# Side-chain swaps in a minibinder for H-NS

A phenylalanine sits in a short loop between two helices of H-NS, a DNA-binding protein from *Rhodovulum adriaticum*. It is the most distinctive residue of the site addressed here by a 78-residue minibinder. All structures and binding outcomes below are computer predictions, not measurements.

The target sequence: MPELENMSLSELKALRKDVDAAIASFEERKKAEARAALEEKAREMGFSLDEIVKAKGRRAKVPAKYRNPAEPSQTWSGRGRRPKWLEEALNAGKSLEDFLIG

The starting binder: DDDDDDDEMARRLFEFFKEFYEIFDKFFDKDSYEYLKARRLFREFRRAYRAYQDNGISEDDFLDAFIELISEFLSAIQ

Folding the sequences together gives this model.
């Protein structure tokens, strides 16, 4: 470790700047390593990160259209198969309008 | 039959998302922005997967969650 007590203020400020730059470089290398590992894992599992990104562009997020008032975390966009909570309610005689949001 | 295929795809997406989280756990310190974001995103996706398994959300809603949350993972390392 350098003798910090023997350094001028100017030299200490330069050292601090070099350390800050080294820290930033380290963080960027870690991100690059993580990105490479993610790409390799995706390939191993048969997924393409590029195709996932493209799917987001093609697939607009659809807000929930229906909600279970008894359990508000249970929602449905109106697309696809109806959730079980909704099918059970409809079978019990409730109407779909009872669950409309807004 | 079709439900079994959908459940297998959902399981594969959850495993994939979990592998992403594990990579962040390996490469970033536990107090880093990247790790803390990854931990939050994995909790959110795990909740979505459990809701899907309990028929609390549809397959389409589960796929929307996957695409949204995995995209946030990718943005953390850009």
């Amino acid at each position: 470790m350098p003798e910090l007590e023997n350094m001028s203020l100017s030299e200490l400020k330069a050292l601090r700047k070099d350390v800050d730059a080294a820290i930033a470089s380290f963080e960027e290398r870690k991100k690059a390593e993580a990105r490479a590992a993610l790409e390799e894992k995706a390939r191993e599992m048969g997924f393409s990160l590029d195709e996932i990104v493209k799917a987001k562009g093609r697939r607009a997020k659809v807000p929930a259209k229906y909600r279970n008032p008894a359990e508000p975390s249970q929602t449905w966009s109106g697309r696809g198969r109806r959730p079980k909570w909704l099918e059970e309610a409809l079978n019990a005689g409730k109407s779909l309008e009872d669950f409309l949001i807004g | 039959d079709d439900d079994d295929d959908d459940d297998e795809m959902a399981r594969r997406l959850f495993e994939f998302f979990k592998e992403f989280y594990e990579i962040f756990d390996k490469f970033f310190d536990k107090d880093s922005y990247e790790y803390l974001k990854a931990r939050r995103l994995f909790r959110e996706f795990r909740r979505a997967y459990r809701a899907y398994q309990d028929n609390g959300i549809s397959e389409d809603d589960f796929l929307d969650a996957f695409i949204e949350l995995i995209s946030e993972f990718l943005s953390a390392i850009q």

In the starting model, the binder's first helix lies along the target's K30 to F47 stretch. Its third helix runs past the target's I52 and K56 and brings acidic side chains up to R59 and R79. Every swap is in the binder, and each candidate is compared with the incumbent, the best design so far.

## D60E

Is D60E likely to reinforce the interaction with the target? No, it is likely left as is. In the binder's third helix, D60 makes a salt bridge and a backbone hydrogen bond to the target's R59. The longer glutamate keeps the hydrogen bond but trades the bridge for contact with the target's G80, which suggests that this bridge is dispensable. The starting design remains the incumbent.

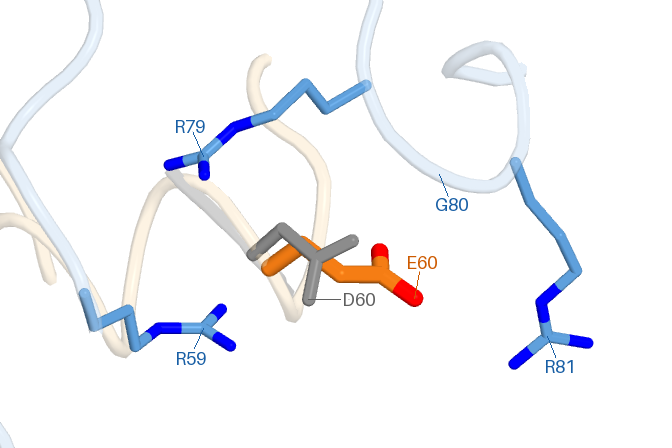
D60E beside the target's R59, R79, G80 and R81, with the old side chain gray, the new one orange and target residues blue. Throughout, dashed lines are the polar contacts of just the one model drawn; the text goes by what most predictions agree on, which may be fewer bonds.

## E19R/S58Q

Is E19R/S58Q good or bad for predicted binding? Bad, and the pair is dropped. In the first helix, E19 touches the target's M45 and forms a salt bridge with its K41. Arginine loses both, leaving a positive charge against that lysine. In the binder's loop, Q58 settles against the target's P83, while D61 loses its hydrogen bonds to the target's S77. Either swap could be responsible.

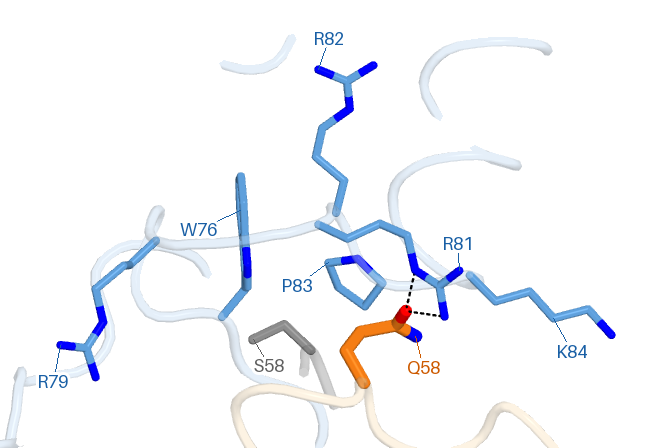
S58Q near the target's W76, R79, R81 and P83.

## L13W

True or false: are the L13W variant and the incumbent predicted to bind about equally? True, so leucine stays. Both side chains reach from the first helix to the target's F47. Elsewhere, the binder's I70 replaces its F16 against the target's I52, and D60 loses its salt bridge. The position seems to have room for a large ring without rewarding it.

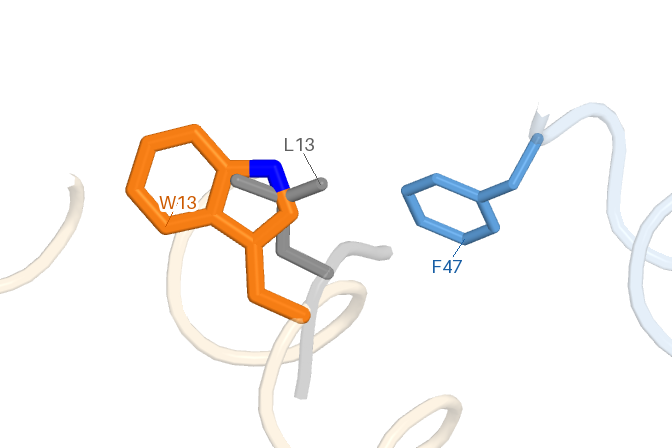
L13W next to the target's F47.

## E34K

Is E34K likely to strengthen the interaction? No, it likely undermines it and is rejected. E34, in the binder's second helix, only grazes the target's K31. With lysine there, the model cannot place the binder reliably. Repulsion between the two lysines is plausible, but there are no dependable contacts to confirm it.

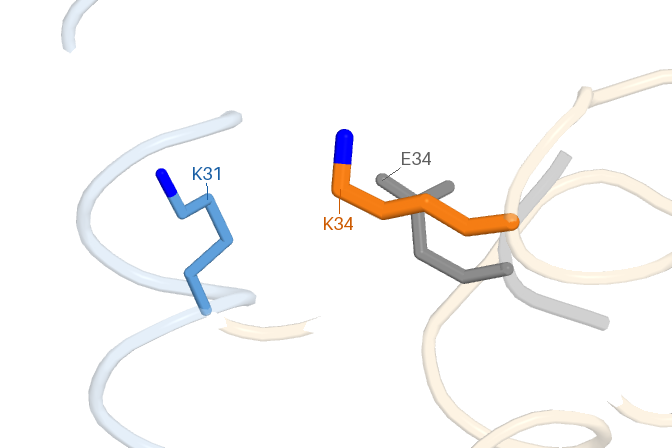
E34K near the target's K31.

## I57T/I77M

Does I57T/I77M help or harm modelled binding? It harms it, and neither swap is kept. Binder loop position 57 is marginal with either residue, brushing the target's T75 before and P83 after. Near the end of the third helix, M77 retains isoleucine's contacts with the target's A34 and R35 and adds K31 and L38. The binder's F28 loses the target's K30, but the contacts do not clearly explain the decline.

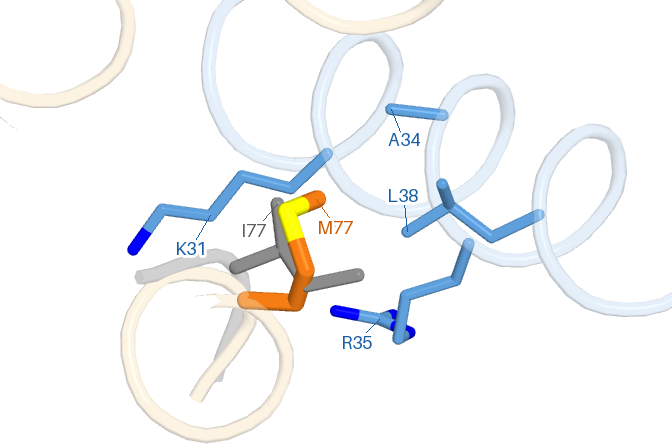
I77M among the target's K31, A34, R35 and L38.

## F66Y/Q78M

Should the F66Y/Q78M variant bind about as well as the incumbent? No, it is predicted to bind worse and is discarded. F66, in the third helix, rests against the target's I52, while the terminal Q78 skims the target's K31 and R35. The variant has no trustworthy modelled arrangement. A hydroxyl on a greasy surface could be costly, but its effect cannot be separated from the methionine's.

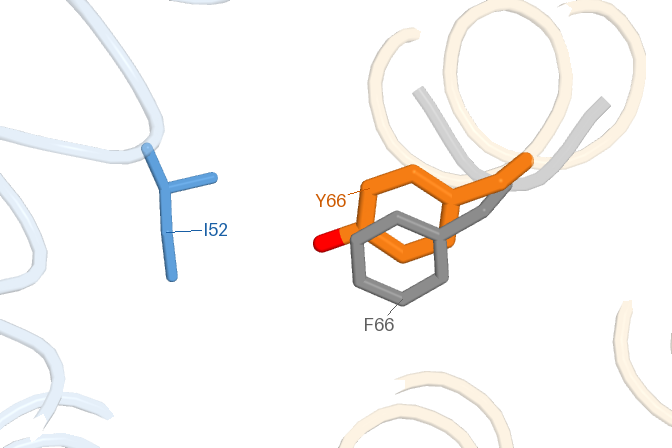
F66Y beside the target's I52.

## I57M

Is I57M expected to reinforce binding? No, it likely changes little and is not adopted. Isoleucine in this binder loop hardly reaches the target's T75, and methionine makes equally faint contact with the target's P83. Exchanging hydrophobic side chains at the fringe probably buries little new surface.

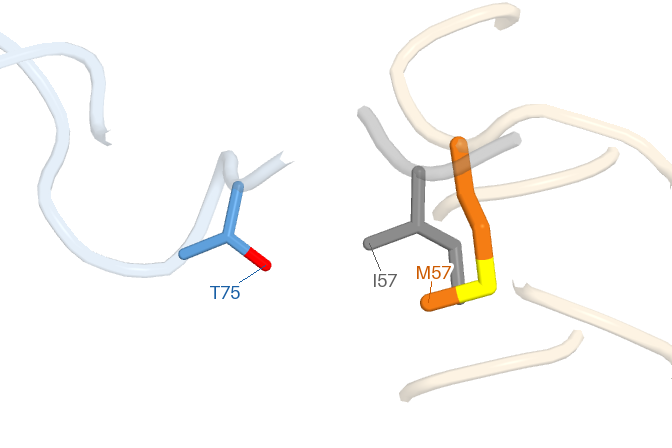
I57M near the target's T75.

## F16L

Is F16L good or bad for predicted binding? Good, and it becomes the incumbent. From the first helix, F16 sits against the target's A42, M45, F47 and I52. Leucine keeps all but I52, which the binder's I70 takes over. The binder's F20 also gains the target's A42, and its D3 gains contact with the target's R81. A smaller side chain that is still hydrophobic may let its neighbours fit more closely.

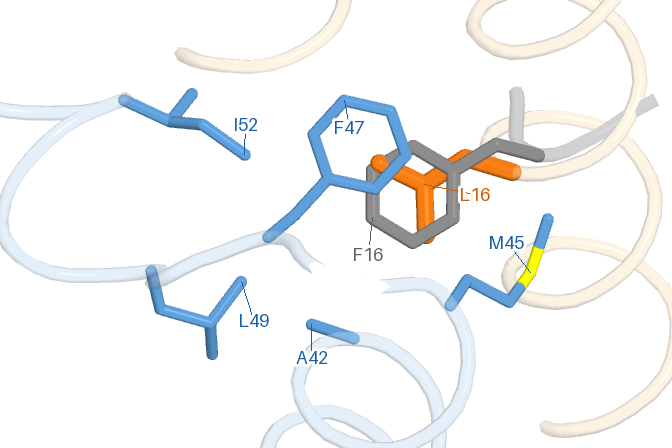
F16L among the target's A42, M45, F47, L49 and I52.

## D54S/N55G/I77V

Is it true that D54S/N55G/I77V and the incumbent should bind about equally? Yes, they are predicted to be level, so the incumbent stands. Serine gives up a faint contact between the second helix and the target's K84. G55, in the following loop, loses a hydrogen bond to the target's R81 but pairs its backbone with the target's K84 and W85. V77 still meets the target's R35 and adds a backbone hydrogen bond to it. Gains and losses may cancel.

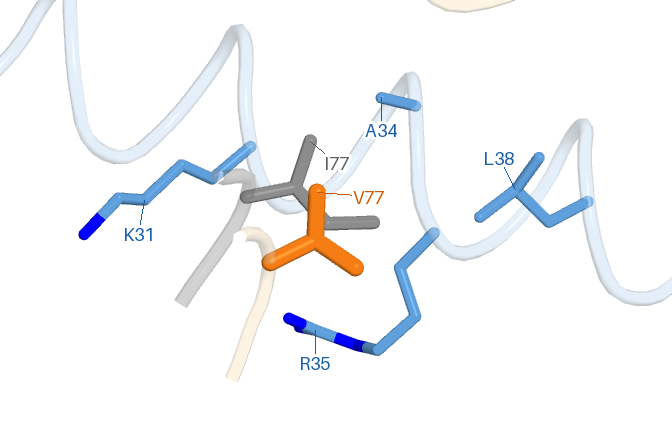
I77V beside the target's K31, A34, R35 and L38.

## L16Q

Is L16Q likely to reinforce the interaction? No, it likely undermines it severely, and leucine stays. The binder's L16 nestles against the target's A42, M45 and F47, whereas the glutamine variant cannot be placed with confidence. Glutamine is similar in size, so polarity is the probable cause: its amide needs hydrogen-bond partners that these side chains scarcely offer.

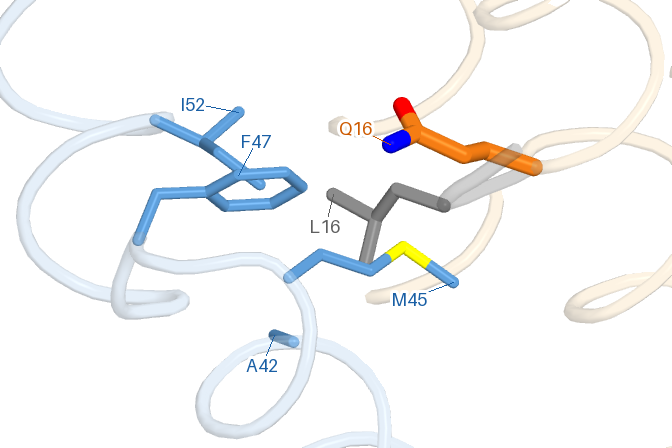
L16Q facing the target's A42, M45, F47 and I52.

## N55G

Is N55G alone good or bad for modelled binding? Neither, and it is set aside. Glycine loses the hydrogen bond to the target's R81 and the snug contact with its K84. Backbone pairing with K84 survives and extends to the target's W85, while the binder's G56 pairs with the target's T75. These main-chain bonds may make up for the missing side chain.

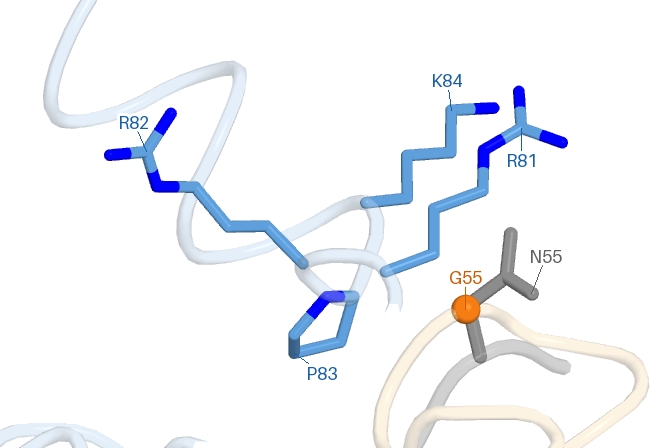
N55G beside the target's R81, R82, P83 and K84.

## Y21F/G56N/D60P

True or false: should Y21F/G56N/D60P bind about as well as the incumbent? False. It is predicted to bind better, and all three swaps carry forward. Position 21, in the first helix, has no lasting target contact with either ring. Unlike glycine, N56 reaches from the binder's loop to the target's K84 and W85, hydrogen-bonding to the W85 backbone.

P60 gives up the salt bridge to the target's R59, keeps the backbone hydrogen bond, and lies against the target's R79 and G80. The binder's S58 and D61 also engage R79. Proline often suits the start of a helix and may steady this region, but the credit belongs to the trio.

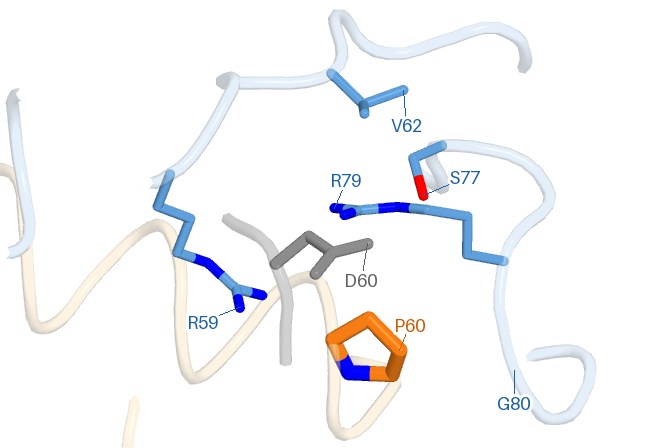
D60P among the target's R59, S77, R79 and G80.

## D64Y

Is D64Y expected to strengthen the interaction? No, it likely weakens it and is rejected. From the third helix, D64 forms salt bridges with the target's R59 and R79. Tyrosine leans on the target's A60 and K61 instead, and the binder's N56 and S58 lose their hydrogen bonds to the target's W85 and R79. The acid probably organizes this basic region in a way a neutral ring cannot.

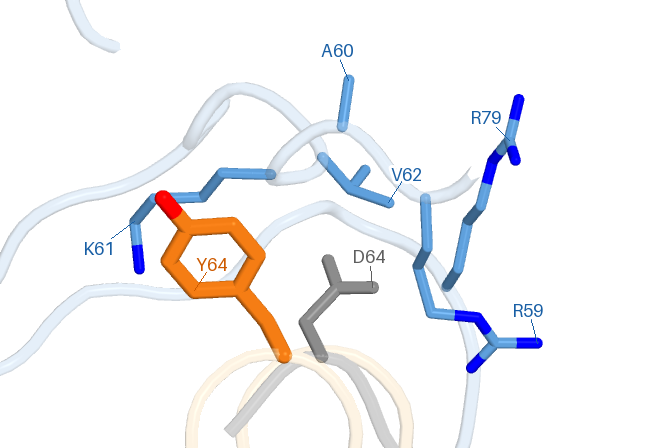
D64Y near the target's R59, A60, K61 and R79.

## F27N/D54G/I77F

Is F27N/D54G/I77F good or bad for predicted binding? Bad, so none is kept. In the first helix, F27 covers the target's E33, A34 and A37, whereas asparagine offers only a backbone hydrogen bond to the target's K30. G54 loses a backbone hydrogen bond to the target's K84. F77 loses contact with the target's A34 and the hydrogen bond to its R35. Uncovering the small alanines may matter, but no single swap can be blamed.

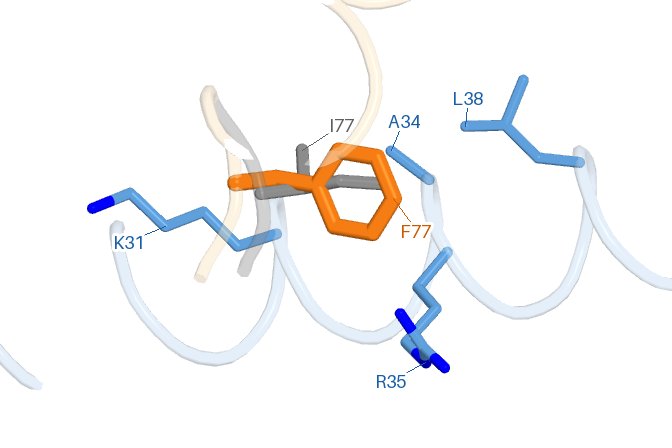
I77F against the target's K31, A34, R35 and L38.

## A65E/Q78F

Would A65E/Q78F and the incumbent bind about equally? No, the variant is predicted to bind better and takes over. Position 65, in the third helix, makes no persistent target contact before or after. At the binder's tip, Q78 just brushes the target's R35, but phenylalanine lies against both R35 and L49. The binder's E34 also gains a salt bridge to the target's K31, and D64 a hydrogen bond to the target's V62 backbone. The ring may extend the hydrophobic interface, though neither swap is tested alone.

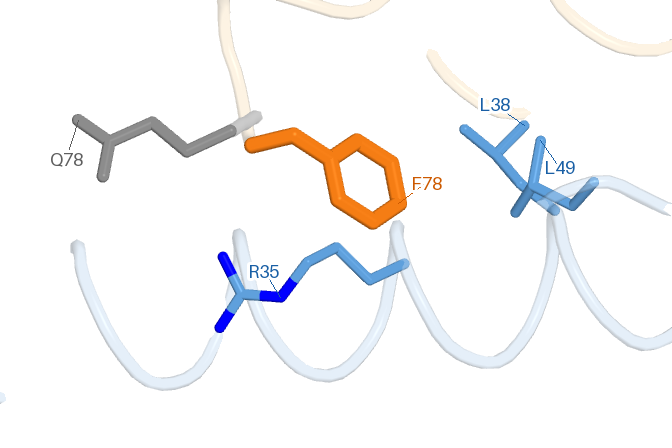
Q78F beside the target's R35, L38 and L49.

## S71V

Is S71V likely to reinforce the interaction? No, it is likely left as is, and serine stays. S71, in the third helix, lightly touches the target's I52 and K56. Valine makes firmer contact with K56, but covering part of a flexible lysine seems to be worth little.

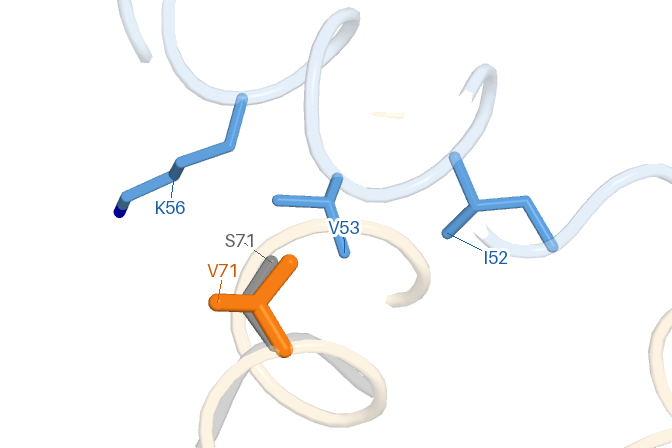
S71V near the target's I52, V53 and K56.

## P60D/E68D

Does P60D/E68D help or harm modelled binding? It harms it greatly and is discarded. Restoring aspartate at 60 keeps contact with the target's R79 but loses G80 and the backbone hydrogen bond to R59. The binder's D61 also loses its bridge to R79, and N56 its hydrogen bond to the target's W85. Further along the third helix, D68 keeps glutamate's salt bridge to the target's K61 and adds one to K56. That extra bridge apparently cannot offset the losses, although the swaps' shares are unknown.

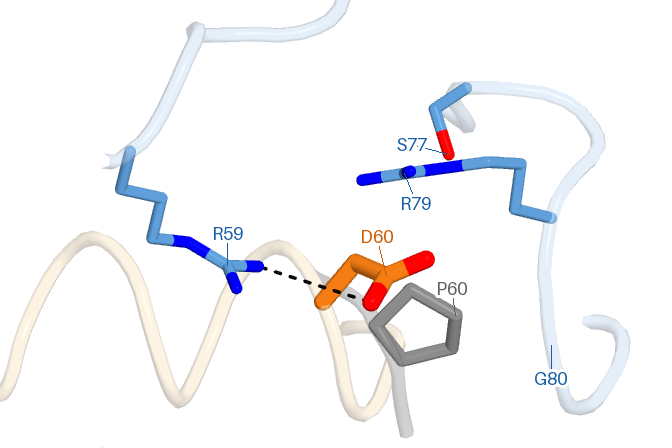
P60D among the target's R59, S77, R79 and G80.

## P60W

True or false: is P60W predicted to bind about as well as the incumbent? False. It is expected to bind worse, so proline stays. Tryptophan still touches the target's R79 but loses G80 and the backbone hydrogen bond to R59. This single swap suggests that proline's compact shape or backbone constraint suits the site better than a bulky ring.

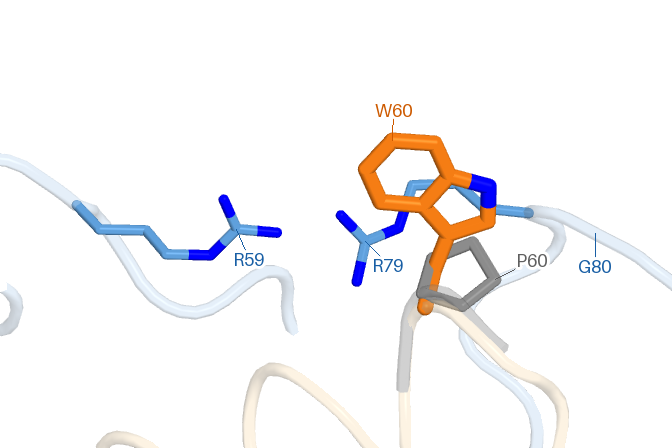
P60W near the target's R59, R79 and G80.

## E19A/F20L/A76I

Is E19A/F20L/A76I expected to reinforce binding? No, it likely leaves it unchanged, and the incumbent holds. In the first helix, A19 still touches the target's K41 and M45, without the salt bridge. L20 keeps the target's L38 but loses K41, A42 and L49. In the third helix, I76 loses alanine's faint contact with the target's K31. The binder's F78 newly reaches the target's E39, but the contacts do not explain why so much trimming is tolerated.

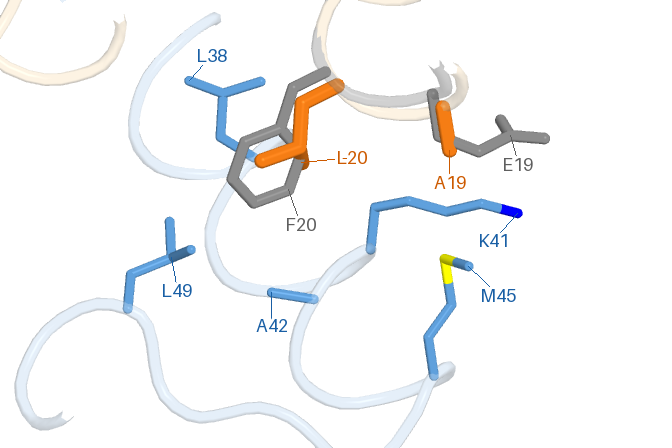
F20L and E19A beside the target's L38, K41, A42, M45 and L49.

## F16L/Y21F/G56N/D60P/A65E/Q78F together

The best design carries these swaps. It is predicted to bind far better than the start, and its interface is modelled with confidence.

Its sequence: DDDDDDDEMARRLFELFKEFFEIFDKFFDKDSYEYLKARRLFREFRRAYRAYQDNNISEPDFLDEFIELISEFLSAIF

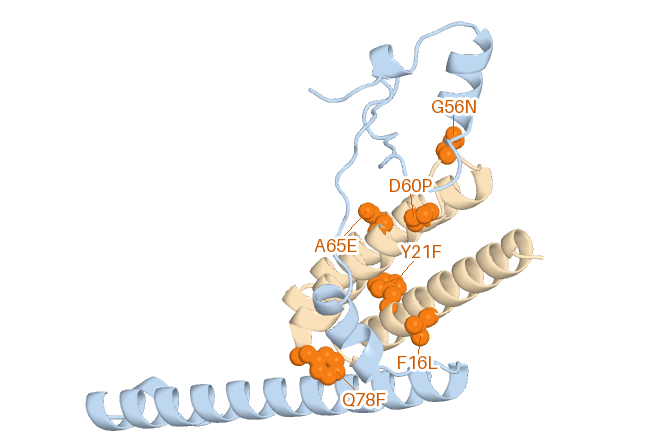
The final complex, with the target pale blue, the binder pale orange and the side chains that differ from the start shown as orange spheres.

## What H-NS wants from a binder

The predictions favor hydrophobic cover for the target's surface from A34 to I52. Binder position 16, facing the target's M45 and F47, gives the clearest lesson: leucine is preferred to phenylalanine, and polar glutamine fares far worse. The binder's L13, F20, I23, F24, F27, F28, I70, L74 and I77 fill out this face, with latitude at 13 and apparently at 20. F78 extends it, though its support comes from a paired swap.

At the target's basic loops, the models favor compact proline at binder position 60 and aspartate at 64, facing the target's R59 and R79. The binder's D61 and E68 add salt bridges, and N56, adopted as part of a trio, hydrogen-bonds to the target's W85 backbone.

The predictions argue against a polar side chain at 16, lysine at 34 near the target's K31, and bulky rings at 60 or 64. They show little reward for the hydrophobic swaps I57M and S71V at the edges, so an added contact need not mean stronger predicted binding.